# Reshaping an antibody interface with mycobacterial YbaB

The target was the nucleoid-associated protein YbaB from Mycobacterium: MRPEVEQLLQQWNSVLSLLDEQVERMRTEAFAVSDQTGTVEITVNGQLRLVDLRIDPGILGLGAQEVSERINEALSEAMVFANENVDAEVSELESRVVEALAKLRDSPPAQ

The starting binder was an antibody Fv: VH: EVTLKESGPALVKPTQTLTLTCTFSGFSLEYDEIAVGWIRQPPGKALEWLANIWADDDKYYNPSLKNRLTISKDTSKNQVVLTMTNMDPVDTATYYCARVSFKVIDVWGQGTMVTVSS VL: DIQMTQSPSSLSASVGDRVTITCLASEDIDGELAWYQQKPGKAPKLLIYAAYVLMSGVPSRFSGSGSGTDYTLTISSLQPEDFATYYCQQYYTDVYTFGGGTKVEIK

Here is the predicted structure of the unmutated complex.
Amino acid sequence: MRPEVEQLLQQWNSVLSLLDEQVERMRTEAFAVSDQTGTVEITVNGQLRLVDLRIDPGILGLGAQEVSERINEALSEAMVFANENVDAEVSELESRVVEALAKLRDSPPAQ
Amino acid sequence: EVTLKESGPALVKPTQTLTLTCTFSGFSLEYDEIAVGWIRQPPGKALEWLANIWADDDKYYNPSLKNRLTISKDTSKNQVVLTMTNMDPVDTATYYCARVSFKVIDVWGQGTMVTVSS
Amino acid sequence: DIQMTQSPSSLSASVGDRVTITCLASEDIDGELAWYQQKPGKAPKLLIYAAYVLMSGVPSRFSGSGSGTDYTLTISSLQPEDFATYYCQQYYTDVYTFGGGTKVEIK
Repeated sequence: MRPEVEQLLQQWNSVLSLLDEQVERMRTEAFAVSDQTGTVEITVNGQLRLVDLRIDPGILGLGAQEVSERINEALSEAMVFANENVDAEVSELESRVVEALAKLRDSPPAQ
Repeated sequence: EVTLKESGPALVKPTQTLTLTCTFSGFSLEYDEIAVGWIRQPPGKALEWLANIWADDDKYYNPSLKNRLTISKDTSKNQVVLTMTNMDPVDTATYYCARVSFKVIDVWGQGTMVTVSS
Repeated sequence: DIQMTQSPSSLSASVGDRVTITCLASEDIDGELAWYQQKPGKAPKLLIYAAYVLMSGVPSRFSGSGSGTDYTLTISSLQPEDFATYYCQQYYTDVYTFGGGTKVEIK
């Protein structure tokens, strides 16, 4: 196998590792938002899946509509928060991939 | 918006009793998972937890200080009061009150500096 | 009560560096650990609870990990605004305890 082809495959595997790391990160990370009263808390992961819901039992007496409104408010904010962080993570990943691909051209960027 | 504000004397003489009041808004100290706590920090030193009071009036104190500390609440005024007896110059610190939600300290007051000096 | 040993006590790093802060509990705290950031003259701010859960408004360059007695806060790419002192705190028992703090200075 030519040395140039072998180096290309190694750098491609490096890129695949970056993608795998990001997928695993999104599964395991967690983002939390509480409502202003501190009685409802929503936790989502980087895949925007709900991973935890905490409700103070004292607010259950306020009725299903009020509890539902607090949950929906916290959930909406949690989705915004998680999306903002995932967007930042993807931007960082893109930079690392661009850097890895620059090594394939055997020509580091000039400062 | 959730806020907590500490009030009390800026200067206390040794052996005197310190009384600090935390006035809070934006939440109620009437729910099971909600508490208000006190934390202090001597200048340039680490944070030291002092006490928590829960909505059901359960109280917990730092064991090294528990003979000197009393925490109480007045939920009608949205206030929590910390009393610390026999003050000494080593107790000079910034004193914070804070909200605890689901066991976690999630909101802090701005803190108040208390100096213990003759 | 449960002692929290935090290391290092201080460090200096450049913008863009990866920074790691360690917190050791004297007994198993089952992941019930929080991390706080404190800037000079300001109150602490909650960054992370349950060892790894980010609070709203905290950027994802902050991450937490660990279990049992060993916990870590990582800043993946240090920014100028991350100059602060960081504290760990256990809430496994009703008697809370803080670590000694780690001062992060940016060069």

Binder residues carry HC or LC for the heavy or light chain, each numbered sequentially; unprefixed residues belong to YbaB. All structures and outcomes here were computed predictions, not assay results.

The site ran across several strands and their neighbouring loops and helices. CDR-H1 and CDR-H3 covered the Q36–T39 loop and the region around D56, with HC F102 lying against T39, R54, I55 and D56. CDR-L2 paired its backbone with the strand at A30 and A32, while the LC framework reached E41, R25 and N85. The starting design was the first reference, and each round built on the best design so far.

## Round 1

The sequence containing V to S at LC position 53 was predicted to bind far more loosely. LC V53 had rested against A30 and A32, and the variant had no reliable pose. Serine is smaller and polar, so it probably covered those alanine methyl groups poorly.

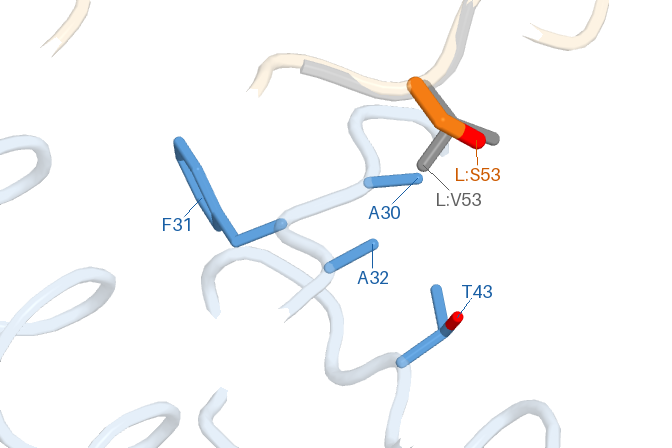
V to S at LC position 53 beside A30 and A32, with the old side chain gray, the new one orange and target residues blue. Dashes in these pictures mark polar contacts in a single prediction; only those that persist from model to model count as bonds in the text.

## Round 2

The variant with G to H at HC position 26 and S to L at LC position 56 engaged the target far less strongly than the reference in the prediction. HC G26 had only grazed Q36 and T37, whereas LC S56 had hydrogen-bonded to A32, backbone to backbone. No dependable pose emerged, and added bulk at either position could have been responsible.

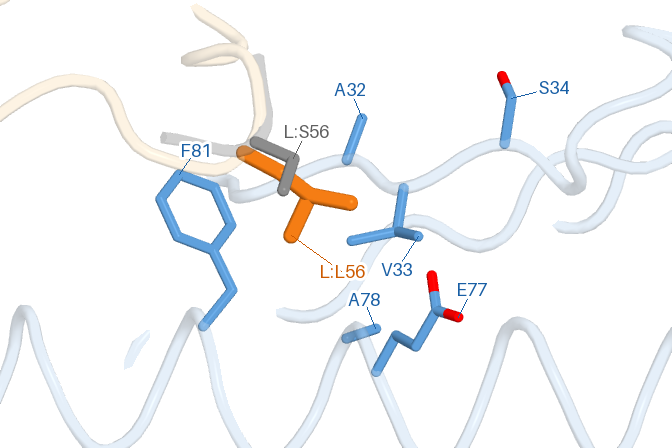
S to L at LC position 56 near A32, V33 and F81, with the variant laid onto the earlier pose.

## Round 3

Introduced together, S to L at HC position 101 and V to I at HC position 104 severely compromised predicted affinity. HC S101 had hydrogen-bonded to the G38 backbone, while HC V104 had made no persistent contact. Leucine beside that loop was the likelier cause, but the variant could not be placed with confidence.

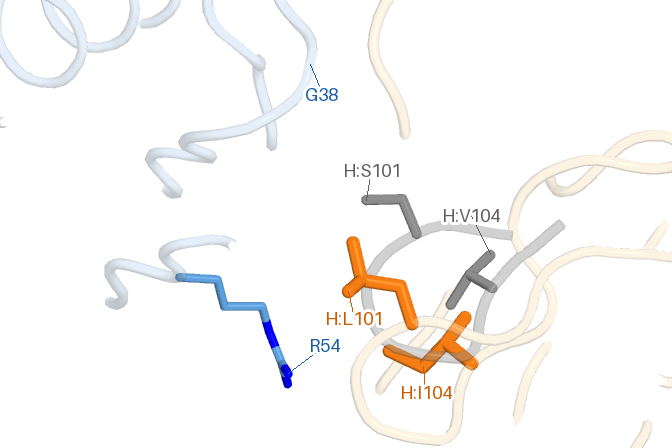
S to L at HC position 101 and V to I at HC position 104, with G38 and R54.

## Round 4

With I to H at HC position 34 and F to E at HC position 102, the modelled grip loosened sharply. HC I34 had lain against G38, and HC F102 across T39 and R54–D56. The variant found no convincing pose. Trading a broad ring for a carboxylate near D56 plausibly cost packing and added repulsion, although the histidine may also have contributed.

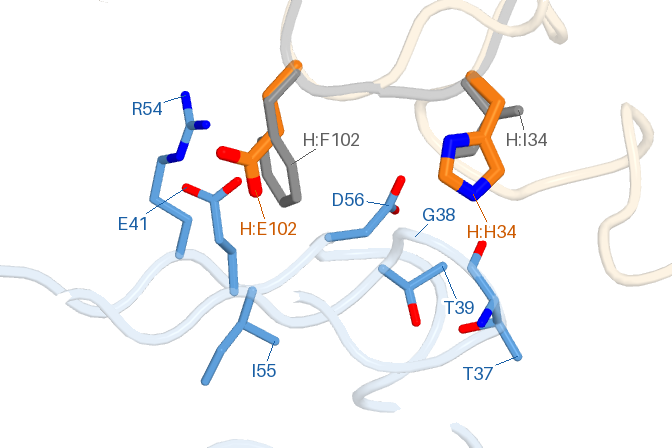
I to H at HC position 34 and F to E at HC position 102, laid onto the earlier pose near G38, T39 and D56.

## Round 5

For the variant with S to T at HC position 101 and Y to R at LC position 49, predicted binding strength grew, and it became the reference. LC Y49 had contacted A32 and hydrogen-bonded to E41. The arginine formed a salt bridge with E41 and a hydrogen bond to T43, which may have outweighed its lying against the like-charged R54.

HC T101 lost the serine's hydrogen bond and only brushed G38 and R54, while LC M55 settled against A32. The arginine offered the more obvious chemistry, but neither substitution was tested alone.

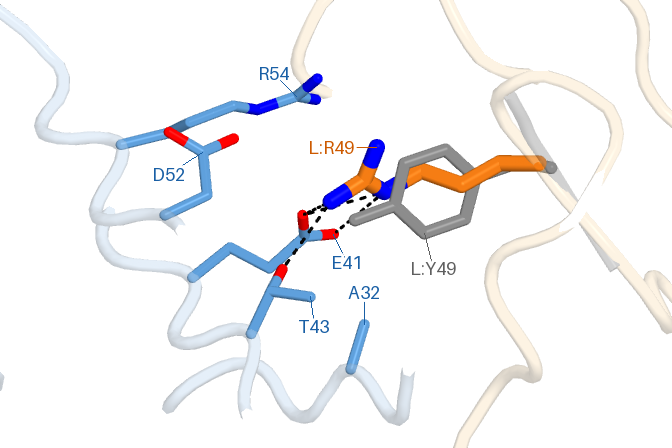
Y to R at LC position 49, with E41, T43 and R54.

## Round 6

The sequence containing Y to A at HC position 31 and E to M at HC position 33 was predicted to bind more tightly, and both substitutions were carried forward. HC Y31 had covered T39, D56, G58 and I59; alanine kept only D56. HC M33 preserved the glutamate's packing and backbone hydrogen bond with D56 while removing a negative charge, a plausible benefit beside an aspartate.

Nearby, HC D32 gained packing and a hydrogen bond to the backbone at G58, and HC T101 closed onto G38, though LC M55 eased off A32. These adjustments may have compensated for the missing ring.

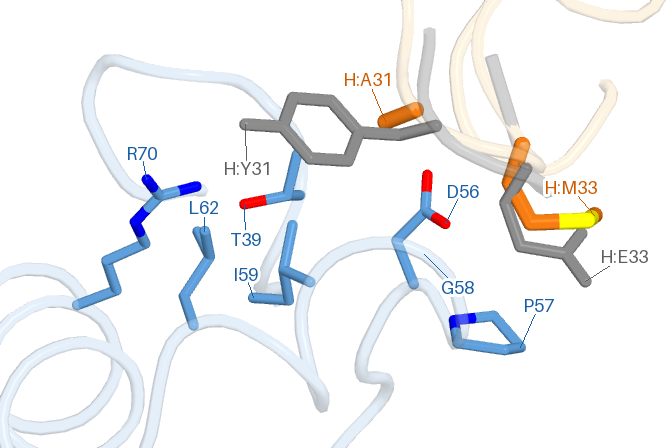
Y to A at HC position 31 and E to M at HC position 33, with T39, D56, G58 and I59.

## Round 7

This variant combined A to V at HC position 31 with R to I at LC position 49, L to M at LC position 54 and S to F at LC position 56. It was predicted to engage far less strongly than the reference, and its pose was unresolved.

Isoleucine could not keep the E41 salt bridge. The other substitutions altered residues that had contacted D56 (HC A31), paired with the strand (LC L54 and LC S56) and leaned on F31 and F81 (LC L54), so no single cause could be assigned.

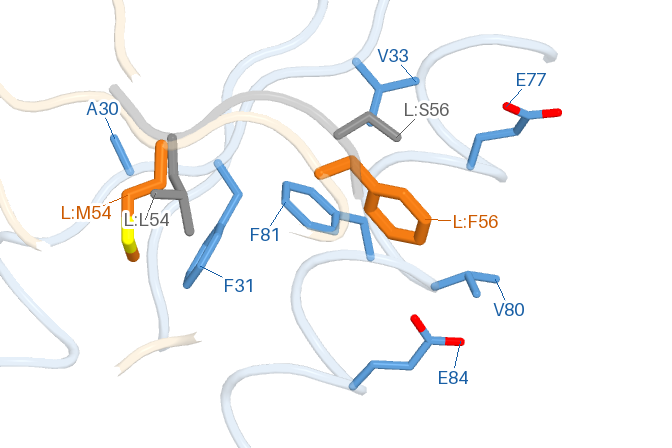
L to M at LC position 54 and S to F at LC position 56, laid onto the earlier pose near F31 and F81.

## Round 8

Introduced alone, M to V at LC position 55 improved predicted affinity and gave the next reference. Methionine had lightly touched A32, E41 and F81, and valine merely skimmed A32 and F81, so direct packing explained little. LC V58, however, gained a backbone hydrogen bond to N85. A compact, beta-branched residue may have steadied this stretch of backbone against the target.

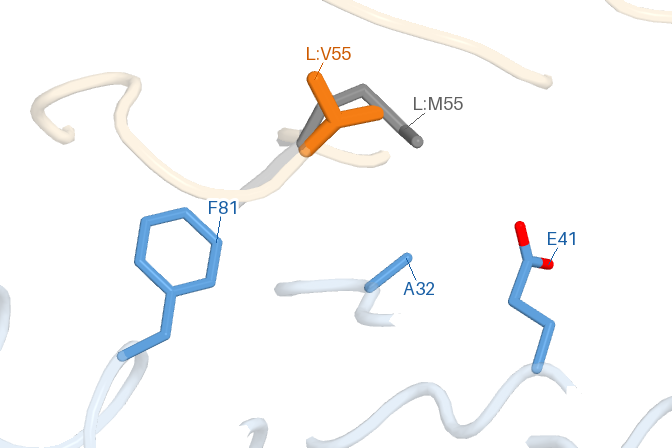
M to V at LC position 55, with A32, E41 and F81.

## Round 9

With I to H at HC position 34 and F to N at HC position 102, the computed grip loosened greatly, leaving no trustworthy pose. HC I34 had by now been making only glancing contacts, while HC F102 still covered T39 and R54–D56. Since neutral asparagine fared like glutamate, charge alone seemed unable to explain round 4; both variants lost the ring and gained the histidine.

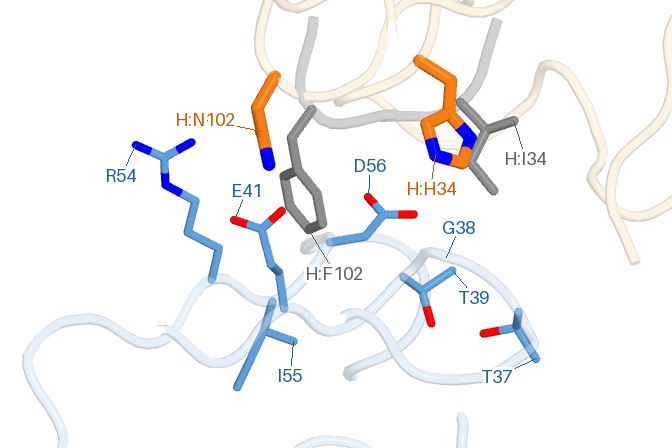
I to H at HC position 34 and F to N at HC position 102, with T39, R54 and D56.

## Round 10

For the variant with M to E at HC position 33 and R to Y at LC position 49, predicted binding strength shrank drastically, and no clear pose remained. These reversions returned an acid beside D56 and removed the E41 salt bridge. Both residues had supported a pose in the starting design, so their effect apparently depended on the intervening substitutions.

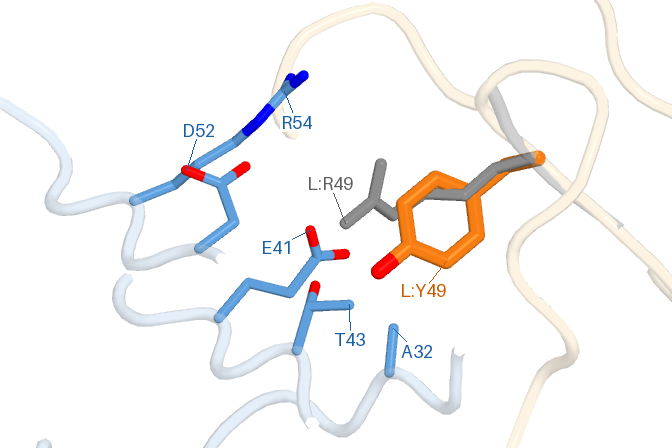
R to Y at LC position 49, laid onto the earlier pose near E41, T43 and R54.

## Round 11

The sequence containing M to E at HC position 33 and T to L at HC position 101 bound far more loosely in the model. Both positions kept their contacts, with D56 and G38 respectively. The losses lay elsewhere: HC D32 packing against G58, LC R49 packing against E41, and the LC V58 hydrogen bond to N85. The added charge or bulk may have shifted how both chains sat.

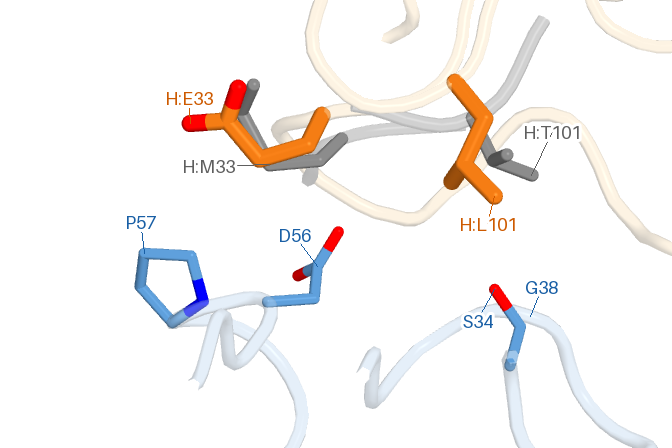
M to E at HC position 33 and T to L at HC position 101, with G38 and D56.

## Round 12

The variant with M to D at HC position 33 and R to Y at LC position 49 was predicted to engage far less strongly than the reference. It had no reliable pose. As in round 10, an acid replaced the methionine against D56 and E41 lost its salt-bridge partner; a shorter acid did not rescue the combination.

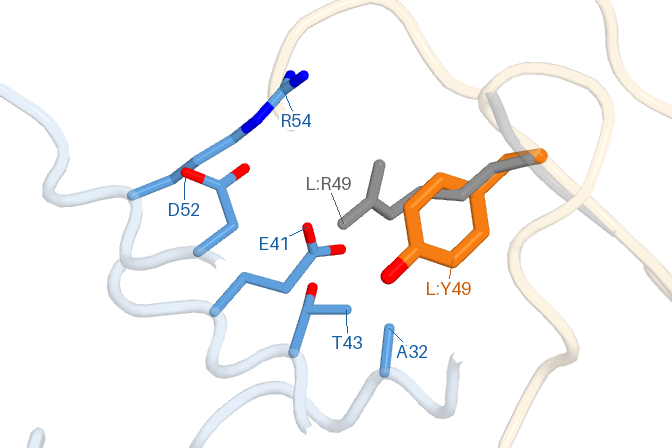
R to Y at LC position 49 beside A32, E41 and T43, with the variant laid onto the earlier pose.

## Round 13

Introduced alone, D to R at HC position 106 roughly conserved predicted affinity, and the reference stayed. The aspartate had made no lasting contact, whereas arginine formed a salt bridge with E41. It also approached R54, and LC V58 lost its hydrogen bond to N85, so gains and costs may have cancelled.

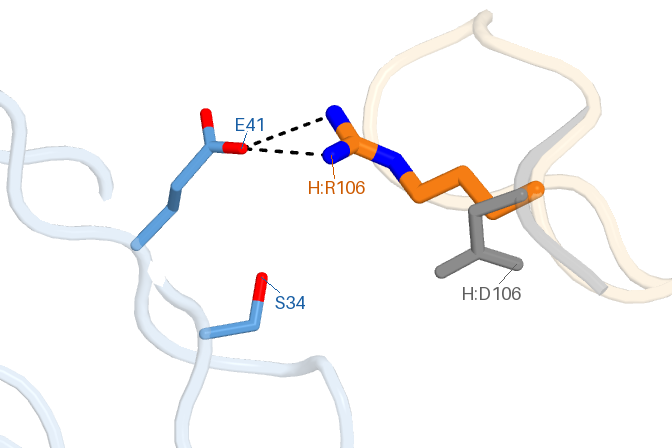
D to R at HC position 106, with S34 and E41.

## Round 14

With I to S at HC position 34 and F to Y at HC position 102, the predicted grip loosened greatly. The binder adopted a different pose. HC Y102 left the T39 and R54–D56 patch to lie against Q22, E89, E92 and L93, hydrogen-bonding to Q22, while HC S34 lacked even the isoleucine's light contacts. Keeping an aromatic ring was not enough to hold the site in this pairing.

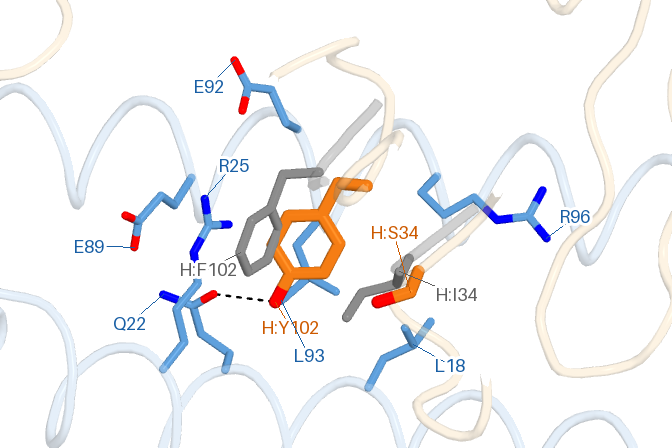
I to S at HC position 34 and F to Y at HC position 102, with the old binder laid onto the new pose near Q22, E89, E92 and L93.

## Round 15

This round combined T to L at HC position 101 with L to W at LC position 54, V to F at LC position 55 and S to Y at LC position 56. Predicted binding strength shrank steeply, with no credible pose. Consecutive aromatics may have obstructed the backbone pairing with A30 and A32, though leucine in place of the threonine against G38 was also suspect.

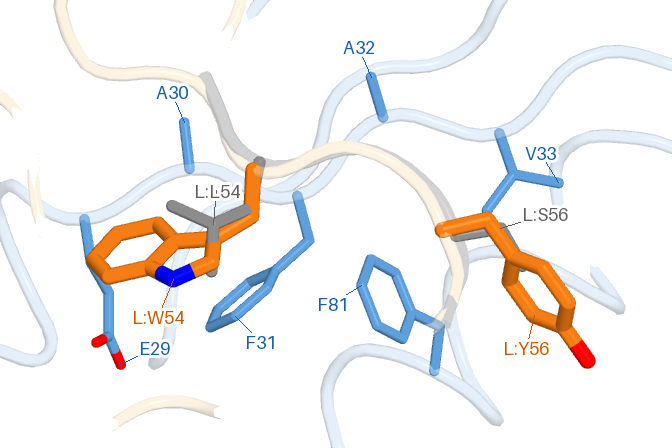
L to W at LC position 54 and S to Y at LC position 56, with A30, F31, A32 and F81.

## Round 16

The sequence containing T to N at HC position 101 and F to L at HC position 102 was predicted to bind far more loosely and could not be placed reliably. The old pair had covered G38, T39 and R54–D56. Leucine kept hydrophobicity but lacked the flat ring, suggesting that shape mattered, although the asparagine confounded that reading.

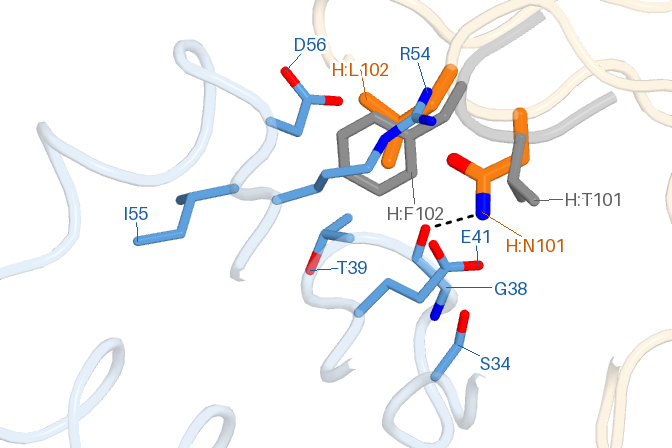
T to N at HC position 101 and F to L at HC position 102, with G38, T39 and R54.

## Round 17

The variant with F to Y at HC position 102 and R to N at LC position 49 engaged far less strongly than the reference in the calculation, without a settled pose. Asparagine could not replace the arginine's salt bridge to E41 and was probably too short to reach T43. The tyrosine hydroxyl may also have fitted poorly where phenylalanine had lain.

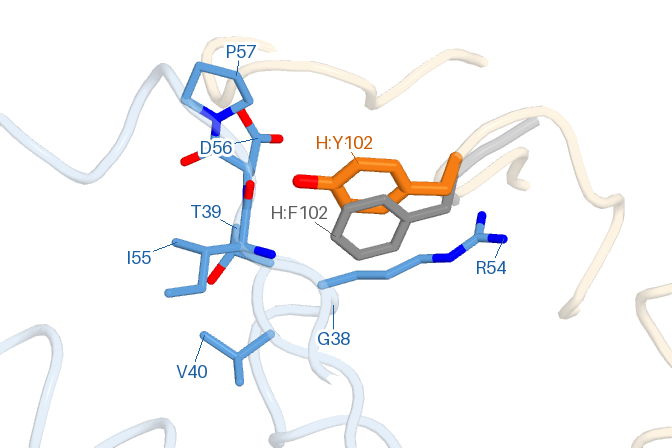
F to Y at HC position 102, laid onto the earlier pose near T39, R54, I55 and D56.

## Round 18

Introduced together, W to Y at HC position 54, D to R at HC position 106, A to S at LC position 51 and S to G at LC position 56 improved predicted affinity, and all were kept. HC R106 again bridged to E41 near R54, and LC G56 retained the backbone hydrogen bond with A32. The other two positions made no persistent contact before or after.

Since HC R106 alone had changed little, the gain presumably needed at least one companion. Glycine may have eased the backbone pairing, but the contacts did not reveal the cause.

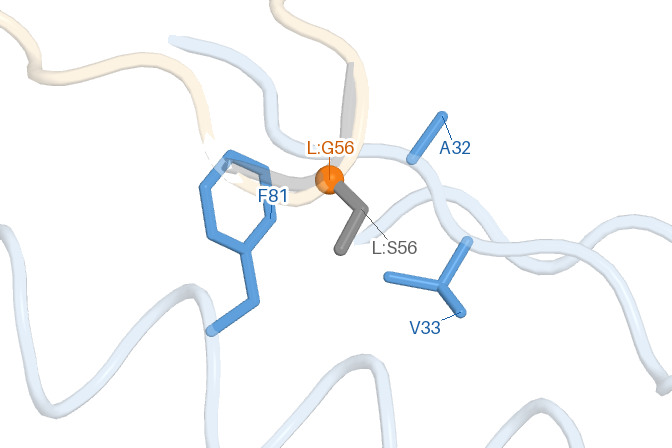
S to G at LC position 56, with A32, V33 and F81.

## The final design and what YbaB favored

The round 18 design was the best overall, with a confidently modelled interface and far better predicted binding than the start: VH: EVTLKESGPALVKPTQTLTLTCTFSGFSLEADMIAVGWIRQPPGKALEWLANIYADDDKYYNPSLKNRLTISKDTSKNQVVLTMTNMDPVDTATYYCARVTFKVIRVWGQGTMVTVSS VL: DIQMTQSPSSLSASVGDRVTITCLASEDIDGELAWYQQKPGKAPKLLIRASYVLVGGVPSRFSGSGSGTDYTLTISSLQPEDFATYYCQQYYTDVYTFGGGTKVEIK

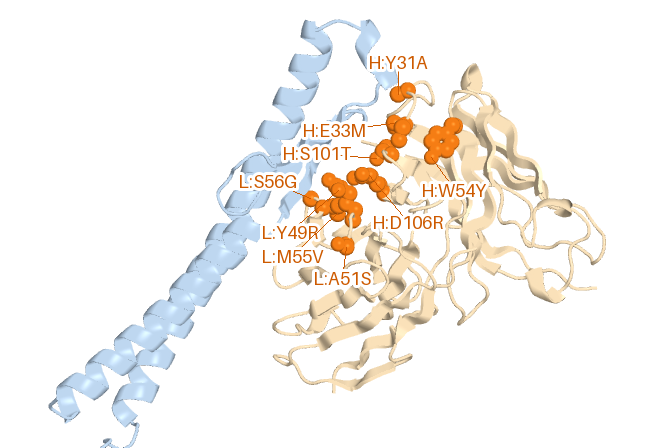
The whole final complex, with the target pale blue, the binder pale orange and side chains that differ from the start as orange spheres.

Along the A30–A32 strand, the predictions favored backbone pairing supported by modest hydrophobic side chains: LC V53 over the alanines, LC L54 against F31 and F81, a compact valine at LC position 55, and glycine or serine at LC position 56. LC V58 and LC S60 extended the interface to the helical residues R25, N85 and E89. At E41, they favored arginine at LC position 49, with a second at HC position 106 tolerated but not beneficial by itself.

Around G38 and D56, they favored phenylalanine at HC position 102, a small hydroxyl-bearing residue at HC position 101, and alanine with methionine at HC positions 31 and 33. HC D32 and HC R99 held the target backbone at G58 and T37.

The predictions argued against serine at LC position 53, bulk at LC position 56, leucine at HC position 101, an acid at HC position 33, and replacing HC F102 or LC R49. Only the first was isolated; the rest were patterns across combined substitutions.